# Tuning a nanobody against an SCP2 domain

The target is an SCP2 domain-containing protein from unclassified Chloroflexota: MAEELTIEELMKRMPKAFLPEKAQGVEAVIQFHFTGGEAGDWYAAIAGGACSVDRGRRDNPTLAVTVDEQDWISIIGGKLNAMSAFAEQRLKLKGDLGLAMKMMGYFKL

The starting nanobody is: QVQLVESGGGLAQAGGSLRLSCAASGRSHSYKYLAWFRQPPGKEREFVAAGDIGGPILYYADSVKGRFTISRDNAKNTVYLQMNSLKPEDTAVYYCAAITDDDTYDEVGRPYWGQGTQVTVSS

The predicted pose of the binder on its target:
Amino acid sequence: MAEELTIEELMKRMPKAFLPEKAQGVEAVIQFHFTGGEAGDWYAAIAGGACSVDRGRRDNPTLAVTVDEQDWISIIGGKLNAMSAFAEQRLKLKGDLGLAMKMMGYFKL
Amino acid sequence: QVQLVESGGGLAQAGGSLRLSCAASGRSHSYKYLAWFRQPPGKEREFVAAGDIGGPILYYADSVKGRFTISRDNAKNTVYLQMNSLKPEDTAVYYCAAITDDDTYDEVGRPYWGQGTQVTVSS
Repeated sequence: MAEELTIEELMKRMPKAFLPEKAQGVEAVIQFHFTGGEAGDWYAAIAGGACSVDRGRRDNPTLAVTVDEQDWISIIGGKLNAMSAFAEQRLKLKGDLGLAMKMMGYFKL
Repeated sequence: QVQLVESGGGLAQAGGSLRLSCAASGRSHSYKYLAWFRQPPGKEREFVAAGDIGGPILYYADSVKGRFTISRDNAKNTVYLQMNSLKPEDTAVYYCAAITDDDTYDEVGRPYWGQGTQVTVSS
């Protein structure tokens, strides 16, 4: 029996994977634009040592990430390196690139 | 524009060491990170290491952690990749990349690439 991972499942798990000690003093909104499926727009908000996640779009996000759903699943599953995906433009970033680099350390992967 | 020149590549034996250099010139205020990528024969370019300019943040690919160290010399505007305990799997063209946060609206963070330097590790 095959288990399917969905963007909704992965995004809903994001707050539990968050490492508050790695993101001290961080206040940011990360906007995700998922392509290639029906997941659409999601955002993660980091403030006060906590991370929350919801569907939708936030105005003026600190960082926007555009990525195909299958590529994101592969990144979270360890089959595709995030920085390699960035180099090949499979993971596209807009905004605070310093946050993007630091953010890789804010979450258990 | 940012100009990147890699050097220090060559032949090494397994277990050996090499030190790569990347000299950056041009509009240095327009980039925030210098990174190393590599392209093994017949494979896609993959991430090796990155560090922010002037800051403490360092990231390494799992395959090189503990063996490779990124460092910098601000006086020379140069970033180094110290490669120890080399393996045949490290054979690749190594590229330096500058990662910017310029406000080009369609793709912020697209790397500027150097020409590459060949590293060959024999068993």

Residues are numbered sequentially along each chain, without an antibody numbering scheme. Every structure and binding verdict here comes from computation, not measurement.

The site spans two helical stretches of the target, around Phe86 and Met101, and the strand and loops between them. At the start, the binder's framework covers target Met83 and Ala87, its CDR1 and CDR2 loops meet Met101, and CDR3 reaches Phe86, Leu93, Lys94 and Leu97. Each mutant carries two binder swaps and is compared with the current lead, initially the starting nanobody.

## 1. Positions 101 and 109

What happens when CDR3 takes aspartate 101 to glutamine and glycine 109 to asparagine? Computed binding goes up, and this mutant becomes the current lead.

Asp101 only packed on target Leu97, whereas Gln101 also hydrogen-bonds to the backbone of Gly95 and Leu97. Gly109 merely grazed target Phe86, but Asn109 bonds to Gln89 and the backbone of Leu93 and Gly95. Amides can donate hydrogen bonds, which plausibly suits this exposed backbone.

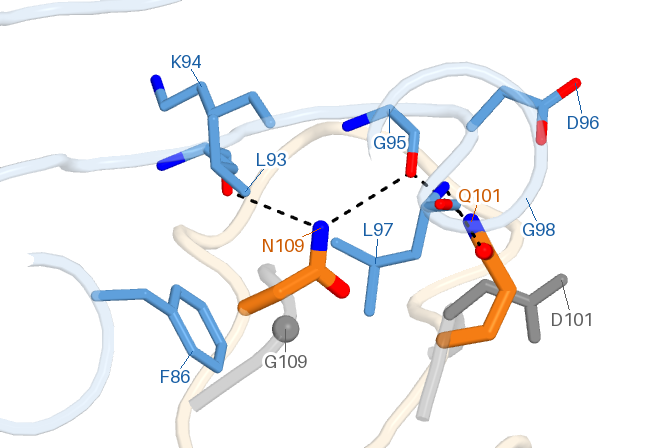
Glycine 109 to asparagine and aspartate 101 to glutamine near target Leu93, Gly95 and Leu97, with old side chains gray, new ones orange and target residues blue. These views use one predicted model apiece and draw its polar contacts as dashes; the text follows the consensus of the predictions, so the two can differ.

## 2. Positions 33 and 107

How do tyrosine 33 to lysine, in CDR1, and glutamate 107 to leucine, in CDR3, fare? The mutant underperforms in silico.

Tyr33 lay against target Met101, while Glu107 hardly reached Lys94. A charge may sit poorly beside methionine, but the new complex is too uncertain to interpret.

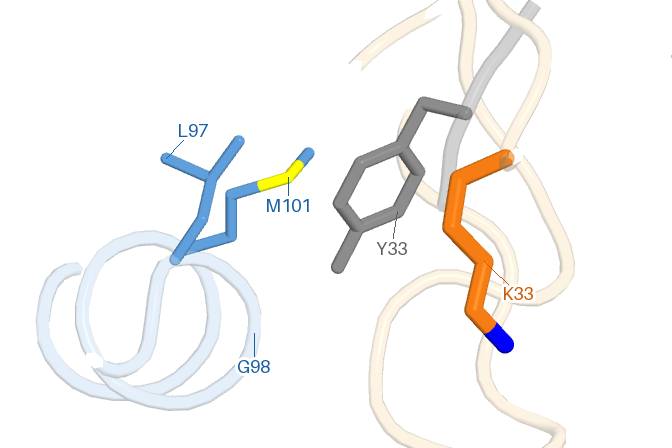
Tyrosine 33 to lysine, with target Leu97, Gly98 and Met101.

## 3. Positions 105 and 111

What about tyrosine 105 to phenylalanine with proline 111 to glycine, both in CDR3? Computed binding drops sharply.

Tyr105 rested on target Gly95 and Pro111 on Phe86. Losing a hydroxyl or loosening the loop could be responsible, but no reliable placement emerges to distinguish them.

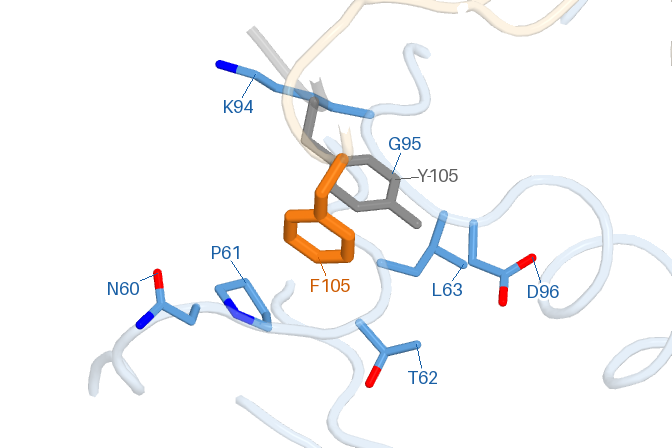
Tyrosine 105 to phenylalanine, near target Thr62, Gly95 and Asp96.

## 4. Positions 99 and 111

Where do isoleucine 99 to valine and proline 111 to threonine take CDR3? Computed binding goes down.

Val99 still meets target Phe86, but Thr111 trades proline's contact with that ring for Ala87. Gln101 and Asn109 each lose a backbone bond, suggesting that a smaller, more polar cover over Phe86 unsettles the loop.

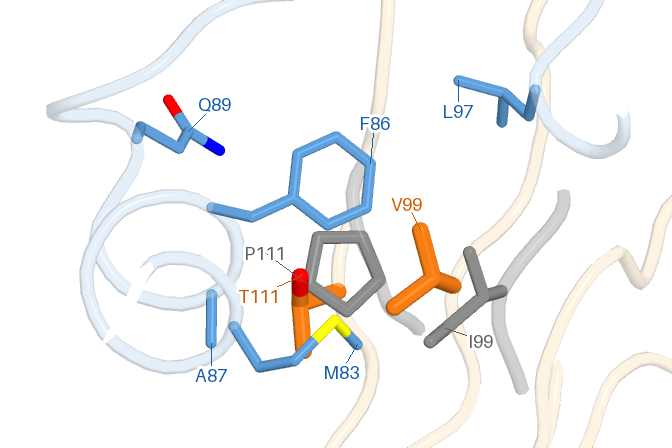
Proline 111 to threonine and isoleucine 99 to valine, near target Phe86 and Ala87.

## 5. Positions 108 and 109

What follows from valine 108 to alanine and asparagine 109 to valine? Computed binding holds about level, and the current lead stays.

Ala108 gives up packing on target Lys92 and Lys94. Val109 cannot make side-chain hydrogen bonds, but keeps the backbone pairing with target Leu93 and packs on Phe86, Leu93 and Lys94, perhaps compensating.

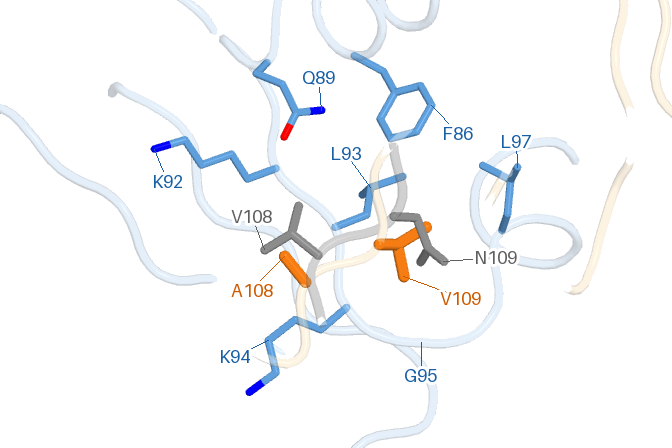
Asparagine 109 to valine and valine 108 to alanine, near target Phe86, Leu93 and Lys94.

## 6. Positions 105 and 109

How does the binder take tyrosine 105 to tryptophan and asparagine 109 to arginine? In silico it roughly ties, so neither swap is kept.

The larger ring extends from target Gly95 to Pro61 and Ala64. Arg109 retains the Leu93 pairing and the bond to Gly95, while Gln101 loses its bond to Leu97. Gains and losses may cancel.

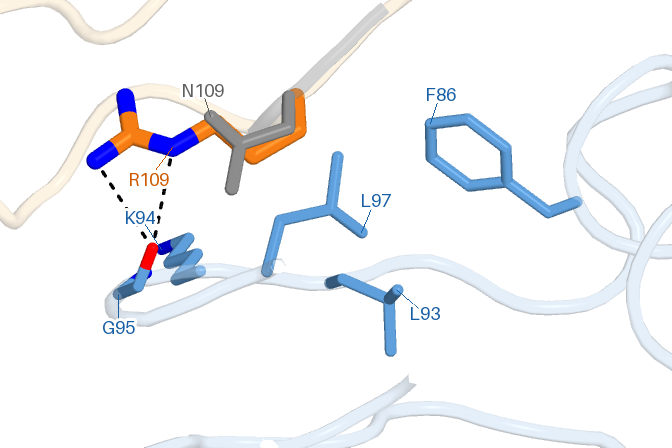
Asparagine 109 to arginine, near target Phe86, Leu93 and Gly95.

## 7. Positions 29 and 107

What comes of histidine 29 to serine, in CDR1, and glutamate 107 to valine? Computed binding is essentially unchanged, and the current lead stands.

Neither residue at 29 steadily touches the target, and 107 only brushes the strand around Lys94, so both probably matter little here.

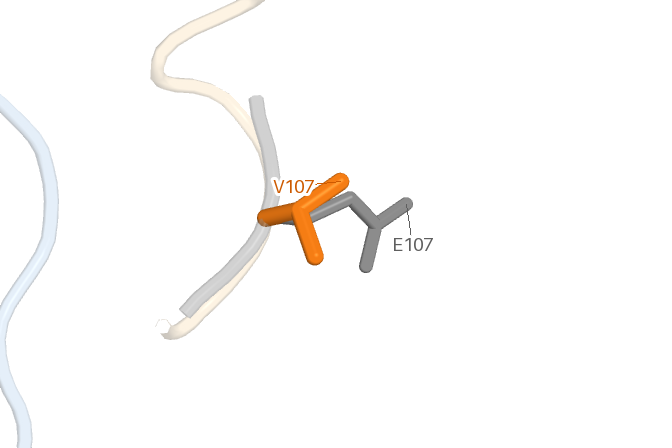
Glutamate 107 to valine, with no target residue near enough to draw.

## 8. Positions 99 and 106

What do isoleucine 99 to leucine and aspartate 106 to glutamine do in CDR3? Computed binding rises substantially, making this the current lead.

Leu99 packs on target Phe86 as isoleucine did, and 106 still only skims Lys94. Tyr105 gains target Asp96 and Pro111 gains Ala87, while Asn109 sheds some contacts. These modest shifts do not explain so large a gain.

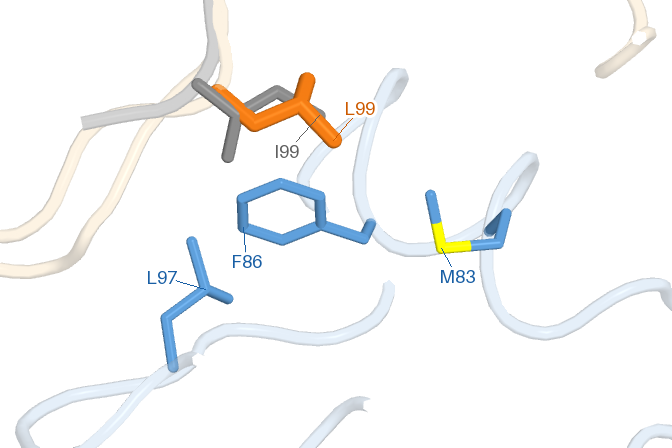
Isoleucine 99 to leucine, with target Met83, Phe86 and Leu97.

## 9. Positions 33 and 109

Now what of tyrosine 33 to valine with asparagine 109 to tyrosine? This mutant underperforms in silico.

Val33 still touches target Leu97 and Met101. Tyr109, however, loses asparagine's hydrogen bonds, including the Leu93 pairing. Valine and arginine kept that pairing, so a rigid, bulky ring may not fit here.

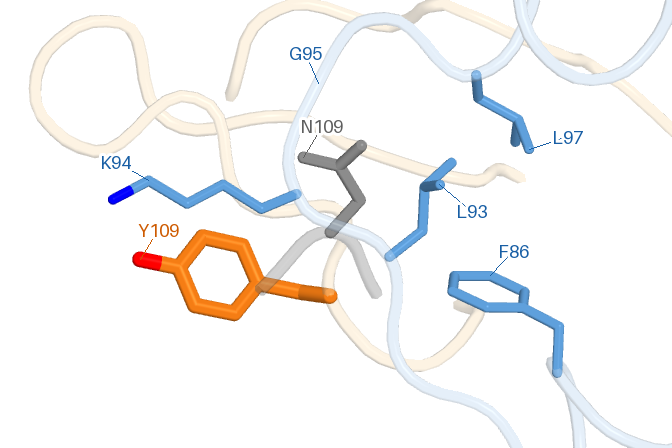
Asparagine 109 to tyrosine, near target Phe86, Leu93 and Gly95.

## 10. Positions 105 and 108

How do tyrosine 105 to proline and valine 108 to glutamate compare with the current lead? Computed binding falls.

Glu108 packs on target Lys92 as valine did. Pro105 abandons target Gly95 and Asp96, making the missing ring the likelier cause.

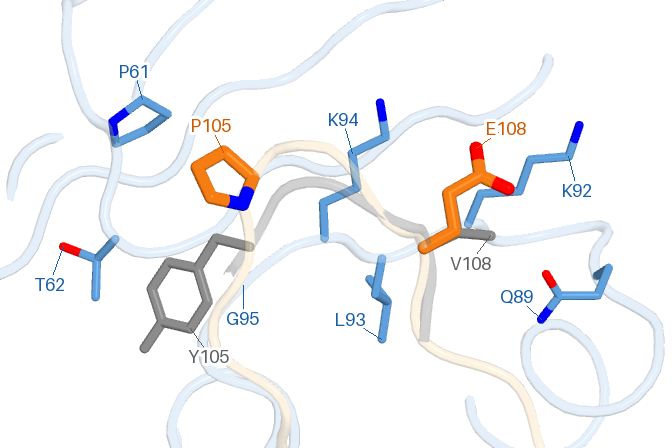
Valine 108 to glutamate and tyrosine 105 to proline, near target Lys92, Lys94 and Gly95.

## 11. Positions 58 and 105

And if tyrosine 105 to proline comes with leucine 58 to threonine, in CDR2? Again the mutant underperforms in silico.

Position 58 has no steady target contact either way, while Pro105 once more leaves target Gly95 and Asp96. Two losses sharing one swap point toward the proline.

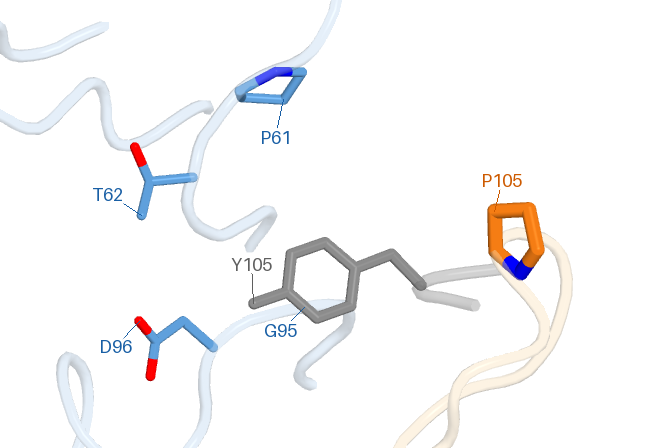
Tyrosine 105 to proline, with target Pro61, Thr62, Gly95 and Asp96.

## 12. Positions 50 and 108

What results from alanine 50 to leucine, in CDR2, and valine 108 to glycine? Computed binding goes down.

Leu50 newly reaches target Leu97, but Gln101 loses hold of that residue, and Gly108 leaves Lys92. Although binder Lys32 gains a salt bridge to target Asp96, the added bulk or a floppier loop may cost more.

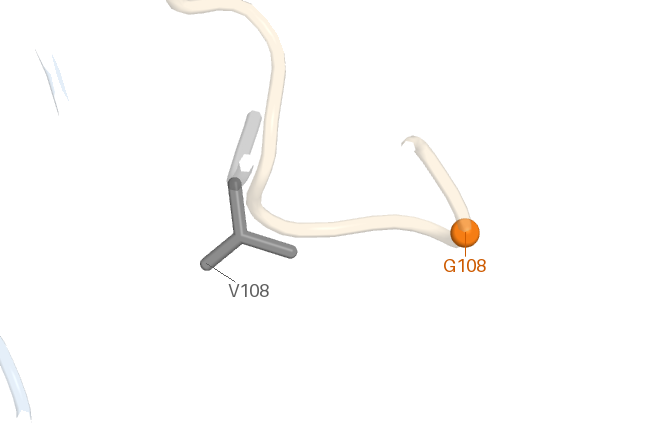
Valine 108 to glycine, with the old binder laid onto the new pose and no target residue near enough to draw.

## 13. Positions 33 and 110

What is the effect of tyrosine 33 to leucine and, in CDR3, arginine 110 to lysine? The pair underperforms in silico.

Leu33 keeps target Met101 but loses Leu97, while 110 stays peripheral, near Gln89. Tyrosine's broad ring may cover this hydrophobic patch better.

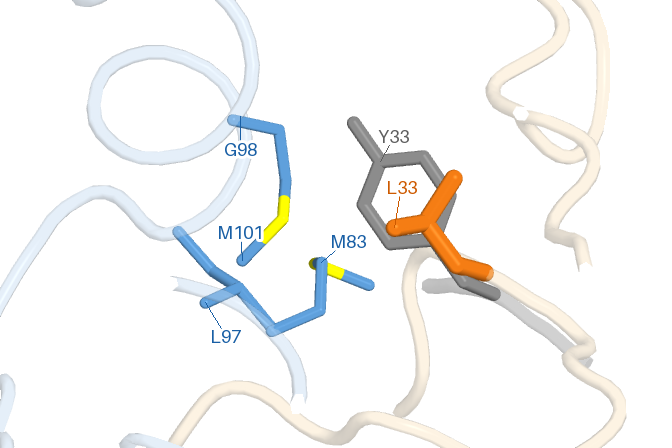
Tyrosine 33 to leucine, near target Leu97, Gly98 and Met101.

## 14. Positions 100 and 105

How does CDR3 respond to threonine 100 to alanine and tyrosine 105 to isoleucine? Computed binding declines.

Position 100 barely reaches target Leu97 in either form. Ile105 only grazes target Gly95, and Gln101 lets go of Leu97. A branched chain seems a poor substitute for a flat ring against glycine.

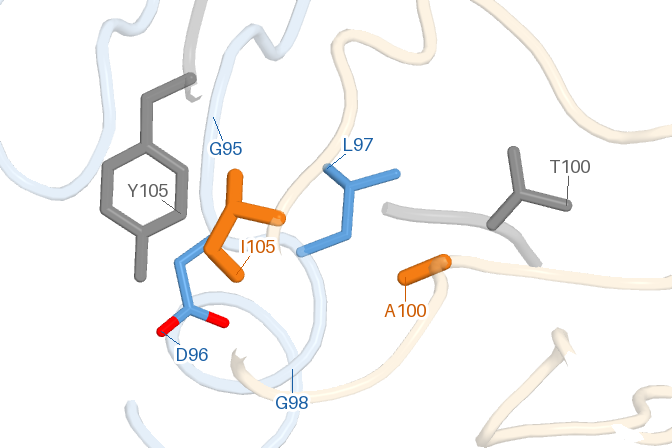
Tyrosine 105 to isoleucine and threonine 100 to alanine, near target Gly95, Asp96 and Leu97, with the old binder laid onto the new pose.

## 15. Positions 108 and 111

What happens with valine 108 to glutamate and proline 111 to valine? The mutant strongly outperforms in silico and becomes the current lead.

Val111 keeps proline's contact with target Phe86, though not Ala87. Glu108 trades packing on target Lys92 for light contact near Lys92 and Lys94, where its charge may be welcome. Elsewhere, binder Tyr33 bonds to the target's Gly98 backbone, and framework Glu44 forms a salt bridge with target Arg90. The binder may be seated better, but neither swap can be credited alone.

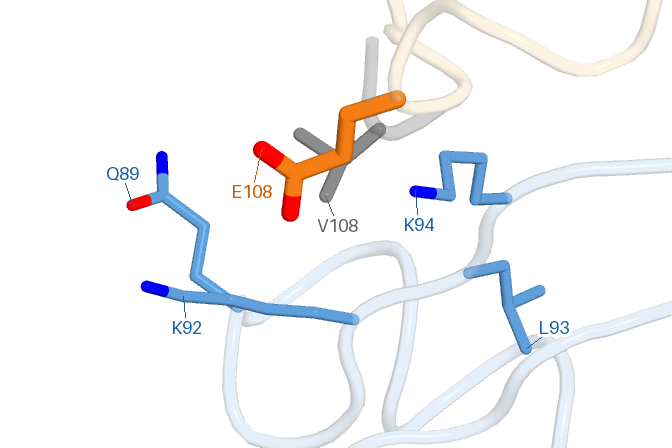
Valine 108 to glutamate, with target Gln89, Lys92, Leu93 and Lys94.

## 16. Positions 33 and 105

Where do tyrosine 33 to leucine and tyrosine 105 to lysine leave the design? Computed binding falls steeply.

Leu33 still packs on target Leu97 and Met101 but lacks the bond to Gly98. Lys105 loses tyrosine's contacts with target Thr62, Gly95 and Asp96. The binder shifts, and framework links to target Glu88 and Arg90 break, suggesting that the rings help hold it in position.

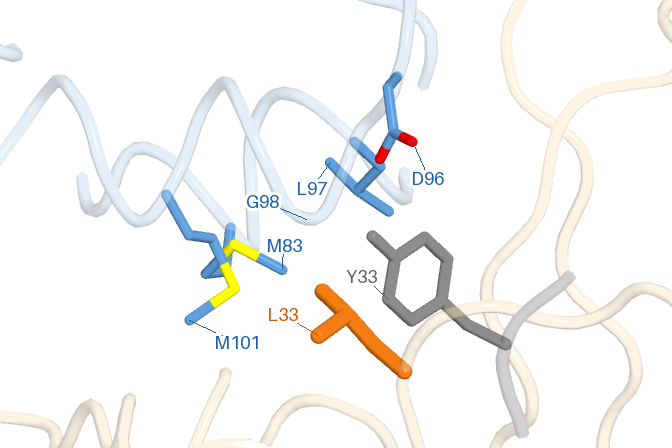
Tyrosine 33 to leucine, near target Leu97, Gly98 and Met101.

## What this target wants

The best design is mutant 15, which carries Leu99, Gln101, Gln106, Glu108, Asn109 and Val111. It far outperforms the start in silico, with a confidently predicted interface.

Its sequence is: QVQLVESGGGLAQAGGSLRLSCAASGRSHSYKYLAWFRQPPGKEREFVAAGDIGGPILYYADSVKGRFTISRDNAKNTVYLQMNSLKPEDTAVYYCAALTQDDTYQEENRVYWGQGTQVTVSS

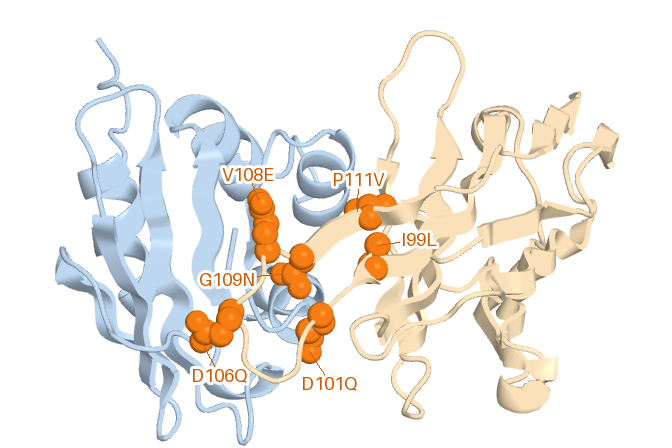
The final complex, with the target pale blue, the binder pale orange and side chains that differ from the start as orange spheres.

The predictions favor a CDR3 that pairs with the target's exposed backbone from Leu93 to Leu97. Amides at binder positions 101 and 109 suit this stretch, although valine and arginine at 109 also appear tolerated. Hydrophobic side chains at 99 and 111 cover target Leu97 and Phe86.

They also favor tyrosine at 33, over target Leu97 and Met101, and a large aromatic at 105, tyrosine or possibly tryptophan, against Gly95. The unchanged Phe37, Phe47, Tyr59 and Trp113 pack on the target's helices, while Glu44 and Arg45 pair with target Arg90 and Glu88.

With the caveat that every swap came paired, the predictions argue against replacing Tyr33, non-aromatic residues at 105, tyrosine at 109, and glycine at 108 or 111.